# Substitutions in a minibinder against a viral 5′ nucleotidase

The target was a viral 5′ nucleotidase.

Target sequence: MATIGVDFDLTVVDCIFQDGAWIDHLNAMSYHYISKEQFTNMEEIDYDLGKYYPDLTESESFSFWKDTSLYQKLKPYKAAVEVINNLAKQGHKIVFISHCQTNHFKSKVVAAKEWFDIPKASFGFLATKEKHFVNVDVMIDDRNVFLNSFSDKVIKIKFDTPYTQCEDLEVSLDFHSNDWYDIGDFLHEVL

Starting binder sequence: NLKKEEKVLVYAKGVWLPVTIRLTEDSTVKFIIRKGDKEVTILTTAEDNELLKIVKEAMEIFALS

Predicted complex (target, then binder):
């Protein structure tokens, strides 16, 4: 039995590219249009997508993230749900560790309980900027800044995304993939 | 309520840590943990003993950092 730390945004749920997510929101508000293909063809994508829409104010471009029901409108990665549910069924603890504001925390917890079938005794959801103080055996995150803070004793898995390809990585990864089924297979081998 | 916020000292790994515990209206618990000039904030849900164990372990790791 292991304690598996899992990031939330962009690790188990696509807040950027899925239908009705941030790109679609920005394209609906702006006089400019940038296709999802154009974003994927960029060598680097700035996480602040509002920078690509100069007609929008910062308040307008970030209004997507102010929706208190945001996570009830989004869908998780299907493979993340299947893999995480199977790990929980095997008796592992699943602890979601998210960097978020208090007003989004509750909606993320509700979404996680709806998306995943994890026994209450095996489920955790914490919000902290300092993720490395959470005692986990495994950490799965899309952001190198959070992975860089974990010690060599922690199995570090990067979930690959278009927005993190060029981030500085200061630690050795044990695994990386953009496919949750690959992550699931790796964890079955090493846990 | 009178117990919306509580300040305690927690002994962890030889260190006394000032901790502010704040209960919100949504049964969210905020732990503000200080050590000298450093501070760590952890949000969790109330009333889950397994989460409280994880938070206590985080305090121990922070105390040793």
């Amino acid at each position: 039995m292991a304690t598996i730390g899992v990031d939330f945004d962009l690790t188990v749920v696509d807040c950027i590219f899925q239908d009705g997510a941030w790109i679609d929101h920005l394209n609906a508000m702006s006089y400019h249009y940038i296709s999802k293909e154009q974003f994927t063809n960029m060598e680097e994508i700035d996480y602040d997508l509002g920078k690509y829409y100069p007609d929008l104010t910062e308040s307008e471009s970030f209004s997507f993230w102010k929706d208190t029901s945001l996570y009830q409108k989004l869908k998780p990665y299907k493979a993340a749900v299947e893999v995480i549910n199977n790990l929980a069924k095997q008796g592992h603890k699943i602890v979601f560790i998210s960097h978020c504001q208090t007003n989004h925390f509750k909606s993320k917890v509700v979404a996680a309980k709806e998306w995943f079938d994890i026994p209450k005794a095996s489920f955790g959801f914490l919000a902290t900027k300092e993720k490395h103080f959470v005692n986990v055996d495994v950490m799965i995150d899309d952001r190198n800044v959070f992975l860089n803070s974990f010690s060599d004793k922690v199995i570090k898995i990067k979930f690959d995304t278009p927005y993190t390809q060029c981030e500085d990585l200061e630690v050795s990864l044990d695994f990386h993939s953009n496919d949750w089924y690959d992550i699931g297979d790796f964890l079955h081998e090493v846990l | 309520n009178l117990k919306k916020e509580e300040k305690v000292l927690v002994y962890a790994k030889g260190v006394w840590l000032p901790v502010t515990i704040r209960l919100t209206e949504d049964s969210t618990v905020k732990f503000i943990i200080r050590k000298g000039d450093k501070e760590v904030t952890i949000l969790t849900t109330a009333e889950d003993n397994e989460l409280l164990k994880i938070v206590k372990e985080a305090m121990e790791i922070f105390a040793l950092s």

All structures and outcomes described here were predicted by computation, and none was measured in the laboratory.

## 1. Ile42→Thr

In the starting design, which served as the first template, binder Ile42 lay on strand 4 against target Leu126. Ile42→Thr was predicted to be deleterious and was not retained. The variant could not be placed reliably on the target. Threonine is smaller and more polar than isoleucine, and probably made a poorer partner for the leucine.

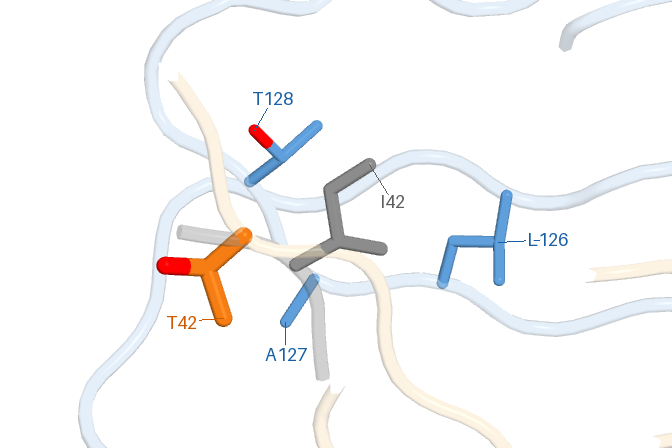
Ile42→Thr overlaid on the template pose, with the old side chain in gray, the new one in orange and target Leu126, Ala127 and Thr128 in blue. Dashes in these pictures mark polar contacts in a single prediction; the text counts only contacts that most of the models share.

## 2. Thr45→Asp

Thr45→Asp altered a strand 4 residue that rested on target Val109. The substitution was expected to enhance affinity greatly, and the variant became the template. Asp45 kept the Val109 contact and formed salt bridges with target Lys106 and Lys113. Binder Glu47 also paired with Lys106, and binder Asp48 with Lys113. The gain probably arose from matching an acidic stretch of the binder to the basic face of a target helix.

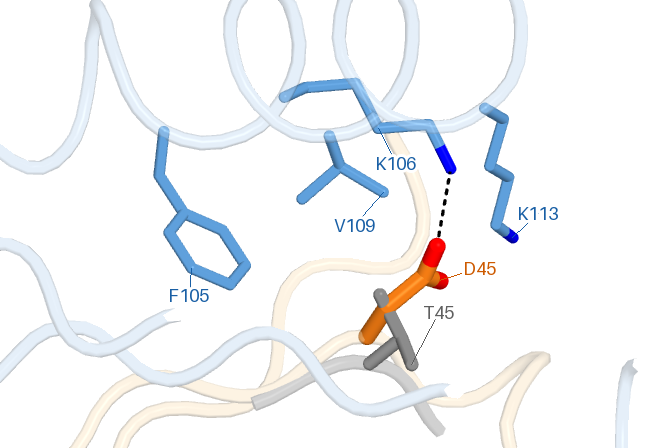
Thr45→Asp with target Phe105, Lys106, Val109 and Lys113.

## 3. Leu43→Ile and Phe62→Leu

This trial combined Leu43→Ile on strand 4 with Phe62→Leu on the binder helix. Leu43 touched target Thr102, Phe105 and Ala127 and shared a backbone hydrogen bond with Ala127, while Phe62 lay against target Phe133. The calculation strongly disfavored the pair, and the template was kept. No dependable binding geometry emerged. Branching nearer the backbone at position 43 or loss of the ring at position 62 could have impaired packing, but this trial alone could not separate them.

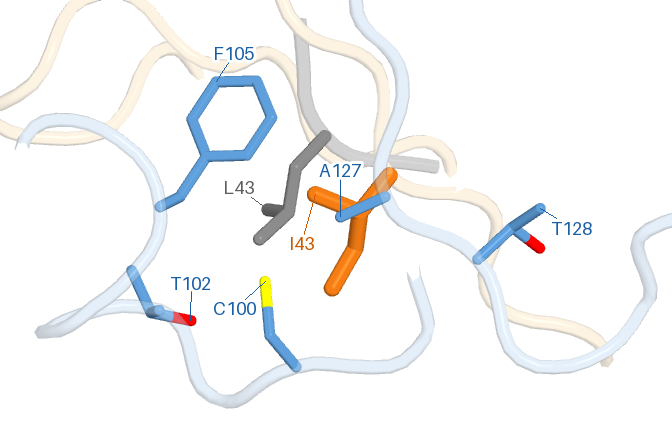
Leu43→Ile overlaid on the template pose, with target Cys100, Thr102, Phe105, Ala127 and Thr128.

## 4. Leu43→His

Binder Leu43, in contact with target Thr102, Phe105 and Ala127, was next changed alone. The Leu43→His variant was predicted to bind much more weakly and was discarded. Its position on the target was uncertain. A flat, polar imidazole was presumably a poor replacement for an aliphatic side chain on this largely nonpolar patch.

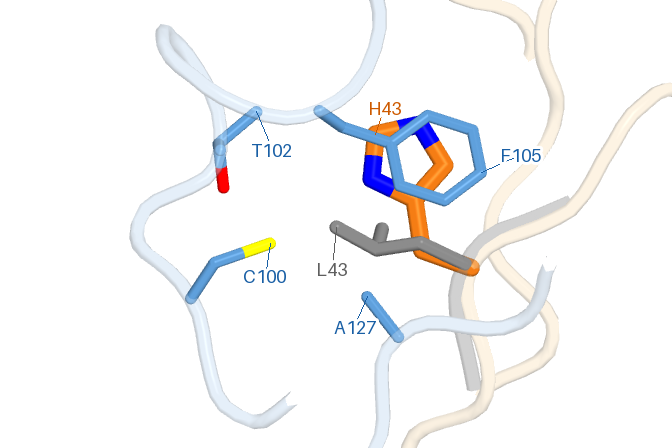
Leu43→His with target Cys100, Thr102, Phe105 and Ala127.

## 5. Thr24→Tyr

Thr24, on binder strand 2, had no persistent contact with the target. Thr24→Tyr was predicted to stabilize the complex and was carried forward. Tyr24 and binder Lys30 both came to rest against target Thr102, and binder Ser27 gained a hydrogen bond to target Lys106. The longer aromatic side chain probably spanned a gap that threonine could not, helping to seat its neighbors.

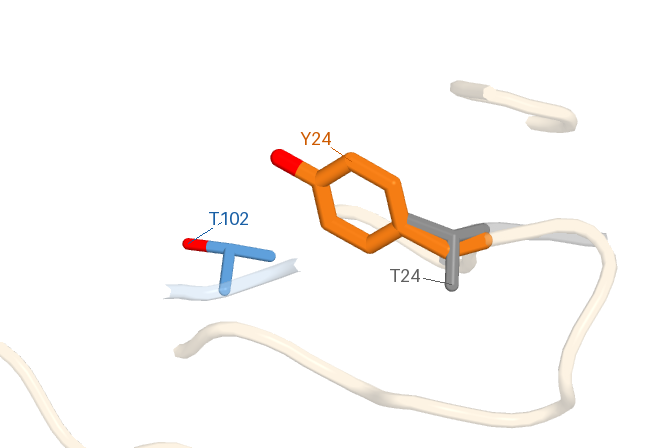
Thr24→Tyr with target Thr102.

## 6. Asp45→Glu and Ser65→Phe

Asp45→Glu was introduced together with Ser65→Phe. Binder Asp45 paired with target Lys106 and Lys113 and touched Val109, while the binder's C-terminal Ser65 touched target Phe133. The combination was expected to reduce affinity sharply and was not adopted.

Glu45 kept the salt bridges but contacted target Phe105 in place of Val109, and Phe65 found no steady partner. Binder Ile42 gained contact with target Thr128, and binder Thr44 hydrogen-bonded to the backbone of target Phe125. However, binder Tyr24 lost its packing against target Thr102, and binder Ser27 and Lys30 lost their hydrogen bonds to target Lys106 and Thr102, respectively. These losses may have outweighed the gains, although neither substitution could be singled out.

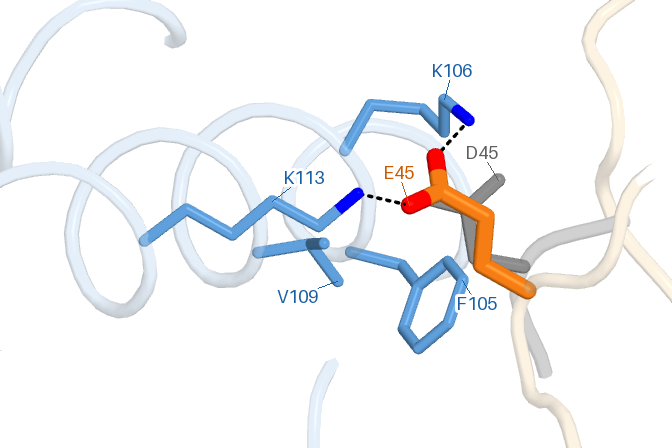
Asp45→Glu with target Phe105, Lys106, Val109 and Lys113.

## 7. Asn49→Glu

Asn49 lay in the loop before the binder helix and made no steady target contact. Asn49→Glu was disfavored by the calculation, so asparagine was retained. Glu49 did not engage the target either, and packing was lost between binder Asp48 and target Phe123 and between binder Glu50 and target Ala121. Another negative charge in this already acidic segment may have disturbed the loop.

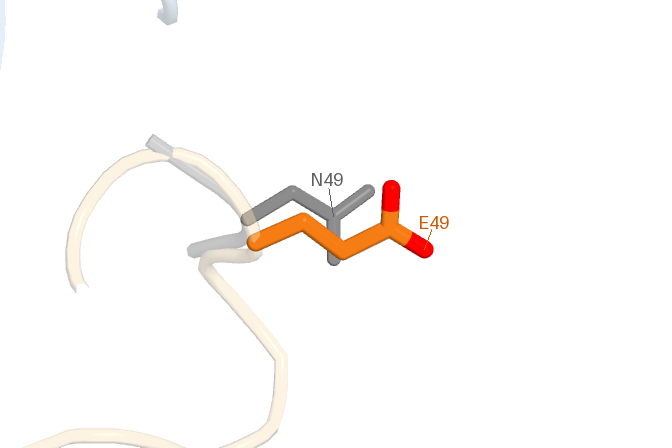
Asn49→Glu, with no target residue near enough to be drawn.

## 8. Leu51→Tyr

Leu51→Tyr replaced a residue of the binder helix that lay against target Gly124. The variant was predicted to bind more tightly and became the template. Tyr51 had no consistent contact with the target, so the contacts did not explain the improvement.

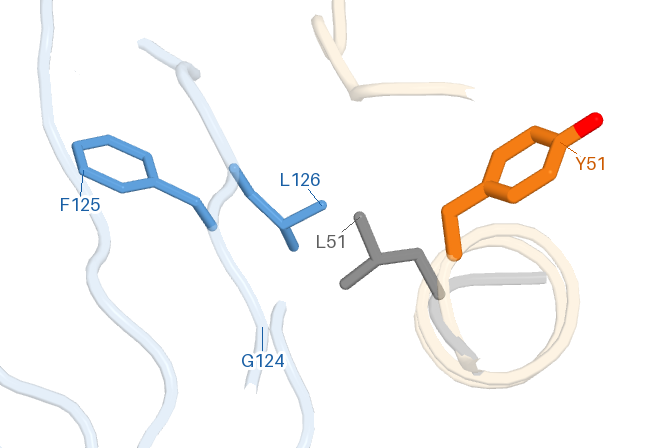
Leu51→Tyr with target Gly124, Phe125 and Leu126.

## 9. Thr44→Ala and Ile54→Leu

Thr44→Ala on binder strand 4 was paired with Ile54→Leu on the helix. Thr44 only grazed target Phe105, Phe125 and Leu126, whereas Ile54 packed against Leu126. Together the substitutions were predicted to be beneficial, and both entered the template. Ala44 kept the same marginal contacts, and Leu54 reached target Val95 as well as Leu126. Binder Asp45 lost its salt bridge to target Lys113. Broader hydrophobic packing by Leu54 was a plausible cause of the gain, but neither substitution was tried alone.

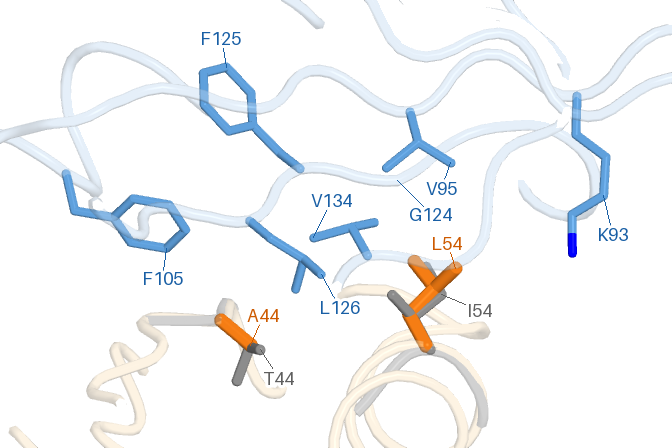
Ile54→Leu and Thr44→Ala with target Lys93, Val95, Phe105, Gly124, Phe125, Leu126 and Val134.

## 10. Asp45→Glu

Asp45→Glu was now made alone, in a template where binder Asp45 packed against target Lys106 and Val109 and formed a salt bridge with Lys106. It was predicted to destabilize the complex severely, and aspartate was kept. Glu45 paired with target Lys106 and Lys113 but lost the packing, while binder Ser27 and Glu47 lost their polar interactions with Lys106. Because the charge was unchanged, the extra methylene group probably disrupted the arrangement around that lysine.

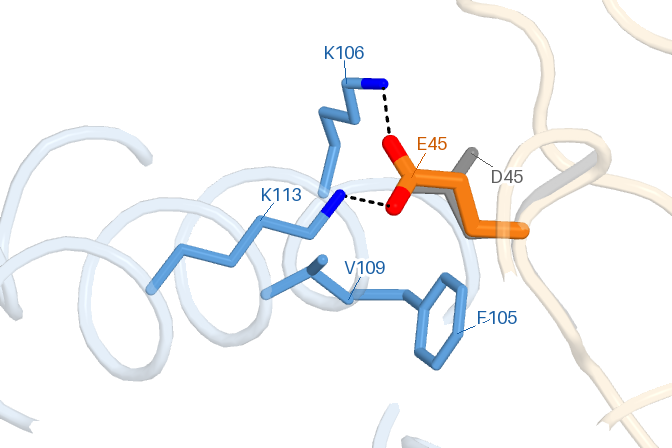
Asp45→Glu beside target Phe105, Lys106, Val109 and Lys113.

## 11. Ile42→Arg

Binder Ile42 still rested on target Leu126 when Ile42→Arg was introduced. Much weaker binding was predicted, and the substitution was dropped. The calculation gave no reliable placement for the variant. Taken with the threonine result, this suggested that the site preferred a nonpolar side chain and accommodated a long, charged one especially poorly.

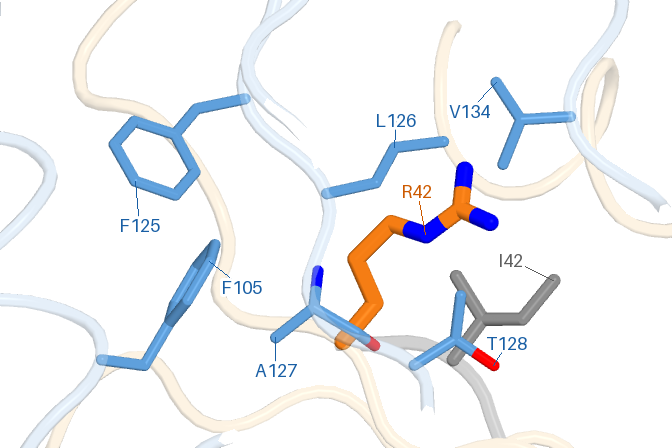
Ile42→Arg overlaid on the template pose, with target Phe105, Phe125, Leu126, Ala127, Thr128 and Val134.

## 12. Asn49→Ile

Asn49→Ile changed a binder loop residue that, in this template, brushed target Lys120. The substitution was predicted to be neutral and was not retained. Ile49 packed against Lys120, but contact with a flexible lysine side chain may have been worth little.

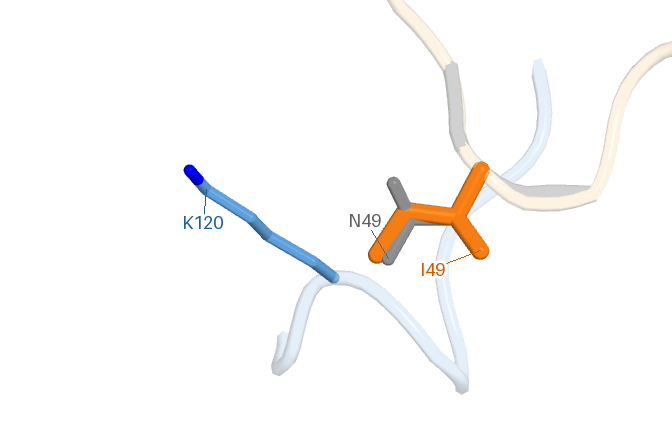
Asn49→Ile with target Lys120.

## 13. Ala46→Ser

Ala46, in the loop following binder strand 4, had no lasting target contact. Ala46→Ser was expected to leave affinity essentially unchanged, and the template stood. Ser46 also lacked a partner on the target, which probably explained why the added hydroxyl mattered little.

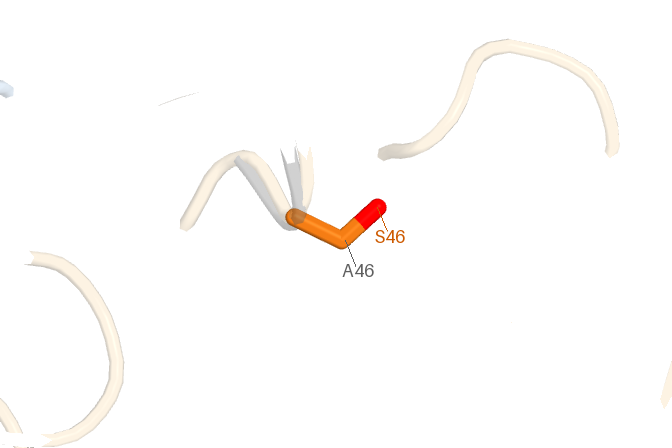
Ala46→Ser, with no target residue close enough to be shown.

## 14. Ser27→Thr

Ser27, on binder strand 3, formed a hydrogen bond with target Lys106. The calculation neither favored nor disfavored Ser27→Thr, so serine remained. Thr27 made the same bond, suggesting that either hydroxyl side chain could serve and that the extra methyl group was tolerated.

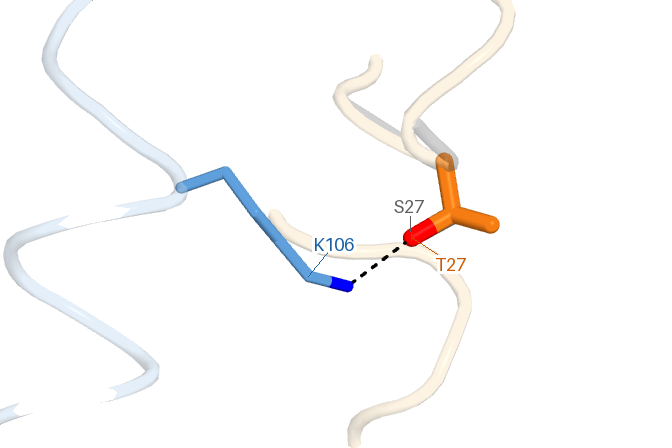
Ser27→Thr with target Lys106.

## 15. Phe62→Leu

Phe62→Leu was tried alone, at the binder helix position that lay against target Phe133. The variant was predicted to bind about as tightly as the template and was not carried forward. Leu62 preserved the contact with Phe133, although binder Ser65 lost its own. An aromatic ring thus appeared dispensable here, which pointed to Leu43→Ile as the likelier cause of the loss in trial 3, although the templates differed.

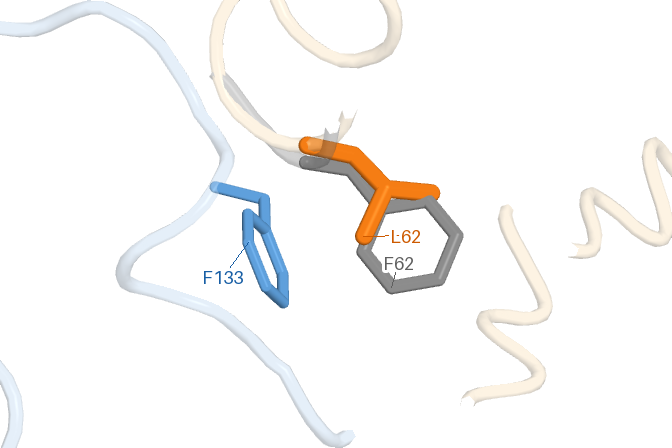
Phe62→Leu with target Phe133.

## 16. Asp48→Glu

Asp48→Glu lengthened a binder loop residue that formed a salt bridge with target Lys113 and touched target Phe123. The substitution was predicted to be highly deleterious and was rejected. Glu48 held neither contact, and the binder shifted on the target. Binder Ile42 gained contact with target Thr128, and binder Asp45 with target Phe105 and Lys113. Meanwhile, binder Tyr24 separated from target Thr102, and binder Asp26 and Ser27 lost contacts with target Lys106. As at position 45, side-chain length appeared to matter even with charge conserved.

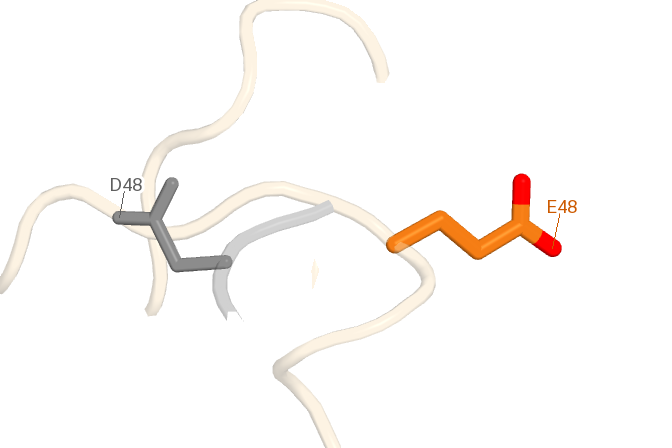
Asp48→Glu, with the template binder overlaid on the new pose and no target residue near enough to be drawn.

## Final design and preferences of the target

The best design was the template established in trial 9. It carried Thr24→Tyr, Thr44→Ala, Thr45→Asp, Leu51→Tyr and Ile54→Leu, and was predicted to bind far more tightly than the starting design, with a confidently modelled interface.

Final binder sequence: NLKKEEKVLVYAKGVWLPVTIRLYEDSTVKFIIRKGDKEVTILADAEDNEYLKLVKEAMEIFALS

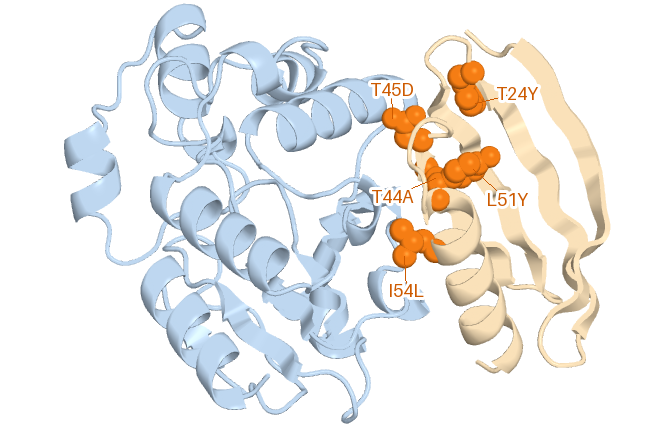
The final complex, with the target in pale blue, the binder in pale orange and side chains that differ from the start as orange spheres.

The predictions favored a binder whose strand 4 made backbone hydrogen bonds to target Ala127 and Thr128 and presented nonpolar side chains, with Ile42 against target Leu126 and Leu43 against target Thr102, Phe105 and Ala127. The binder helix extended this surface. Its Leu54, favored together with Ala44, reached target Val95 and Leu126, while its Ala58, Ile61 and Phe62 covered target Phe133. Leucine served about equally well at position 62.

Opposite target Lys106 and Lys113, the calculation favored an acidic cluster of binder Asp45, Glu47 and Asp48, supported by serine or threonine at position 27. Tyrosine was preferred at binder position 24, where it reached target Thr102, and at position 51, for reasons that remained unclear.

The predictions argued against polar or charged replacements at binder positions 42 and 43, probably against isoleucine at 43, and against an added acid at 49. They also strongly disfavored glutamate at positions 45 and 48, where the shorter aspartate appeared to fit the target's lysine-bearing helix better.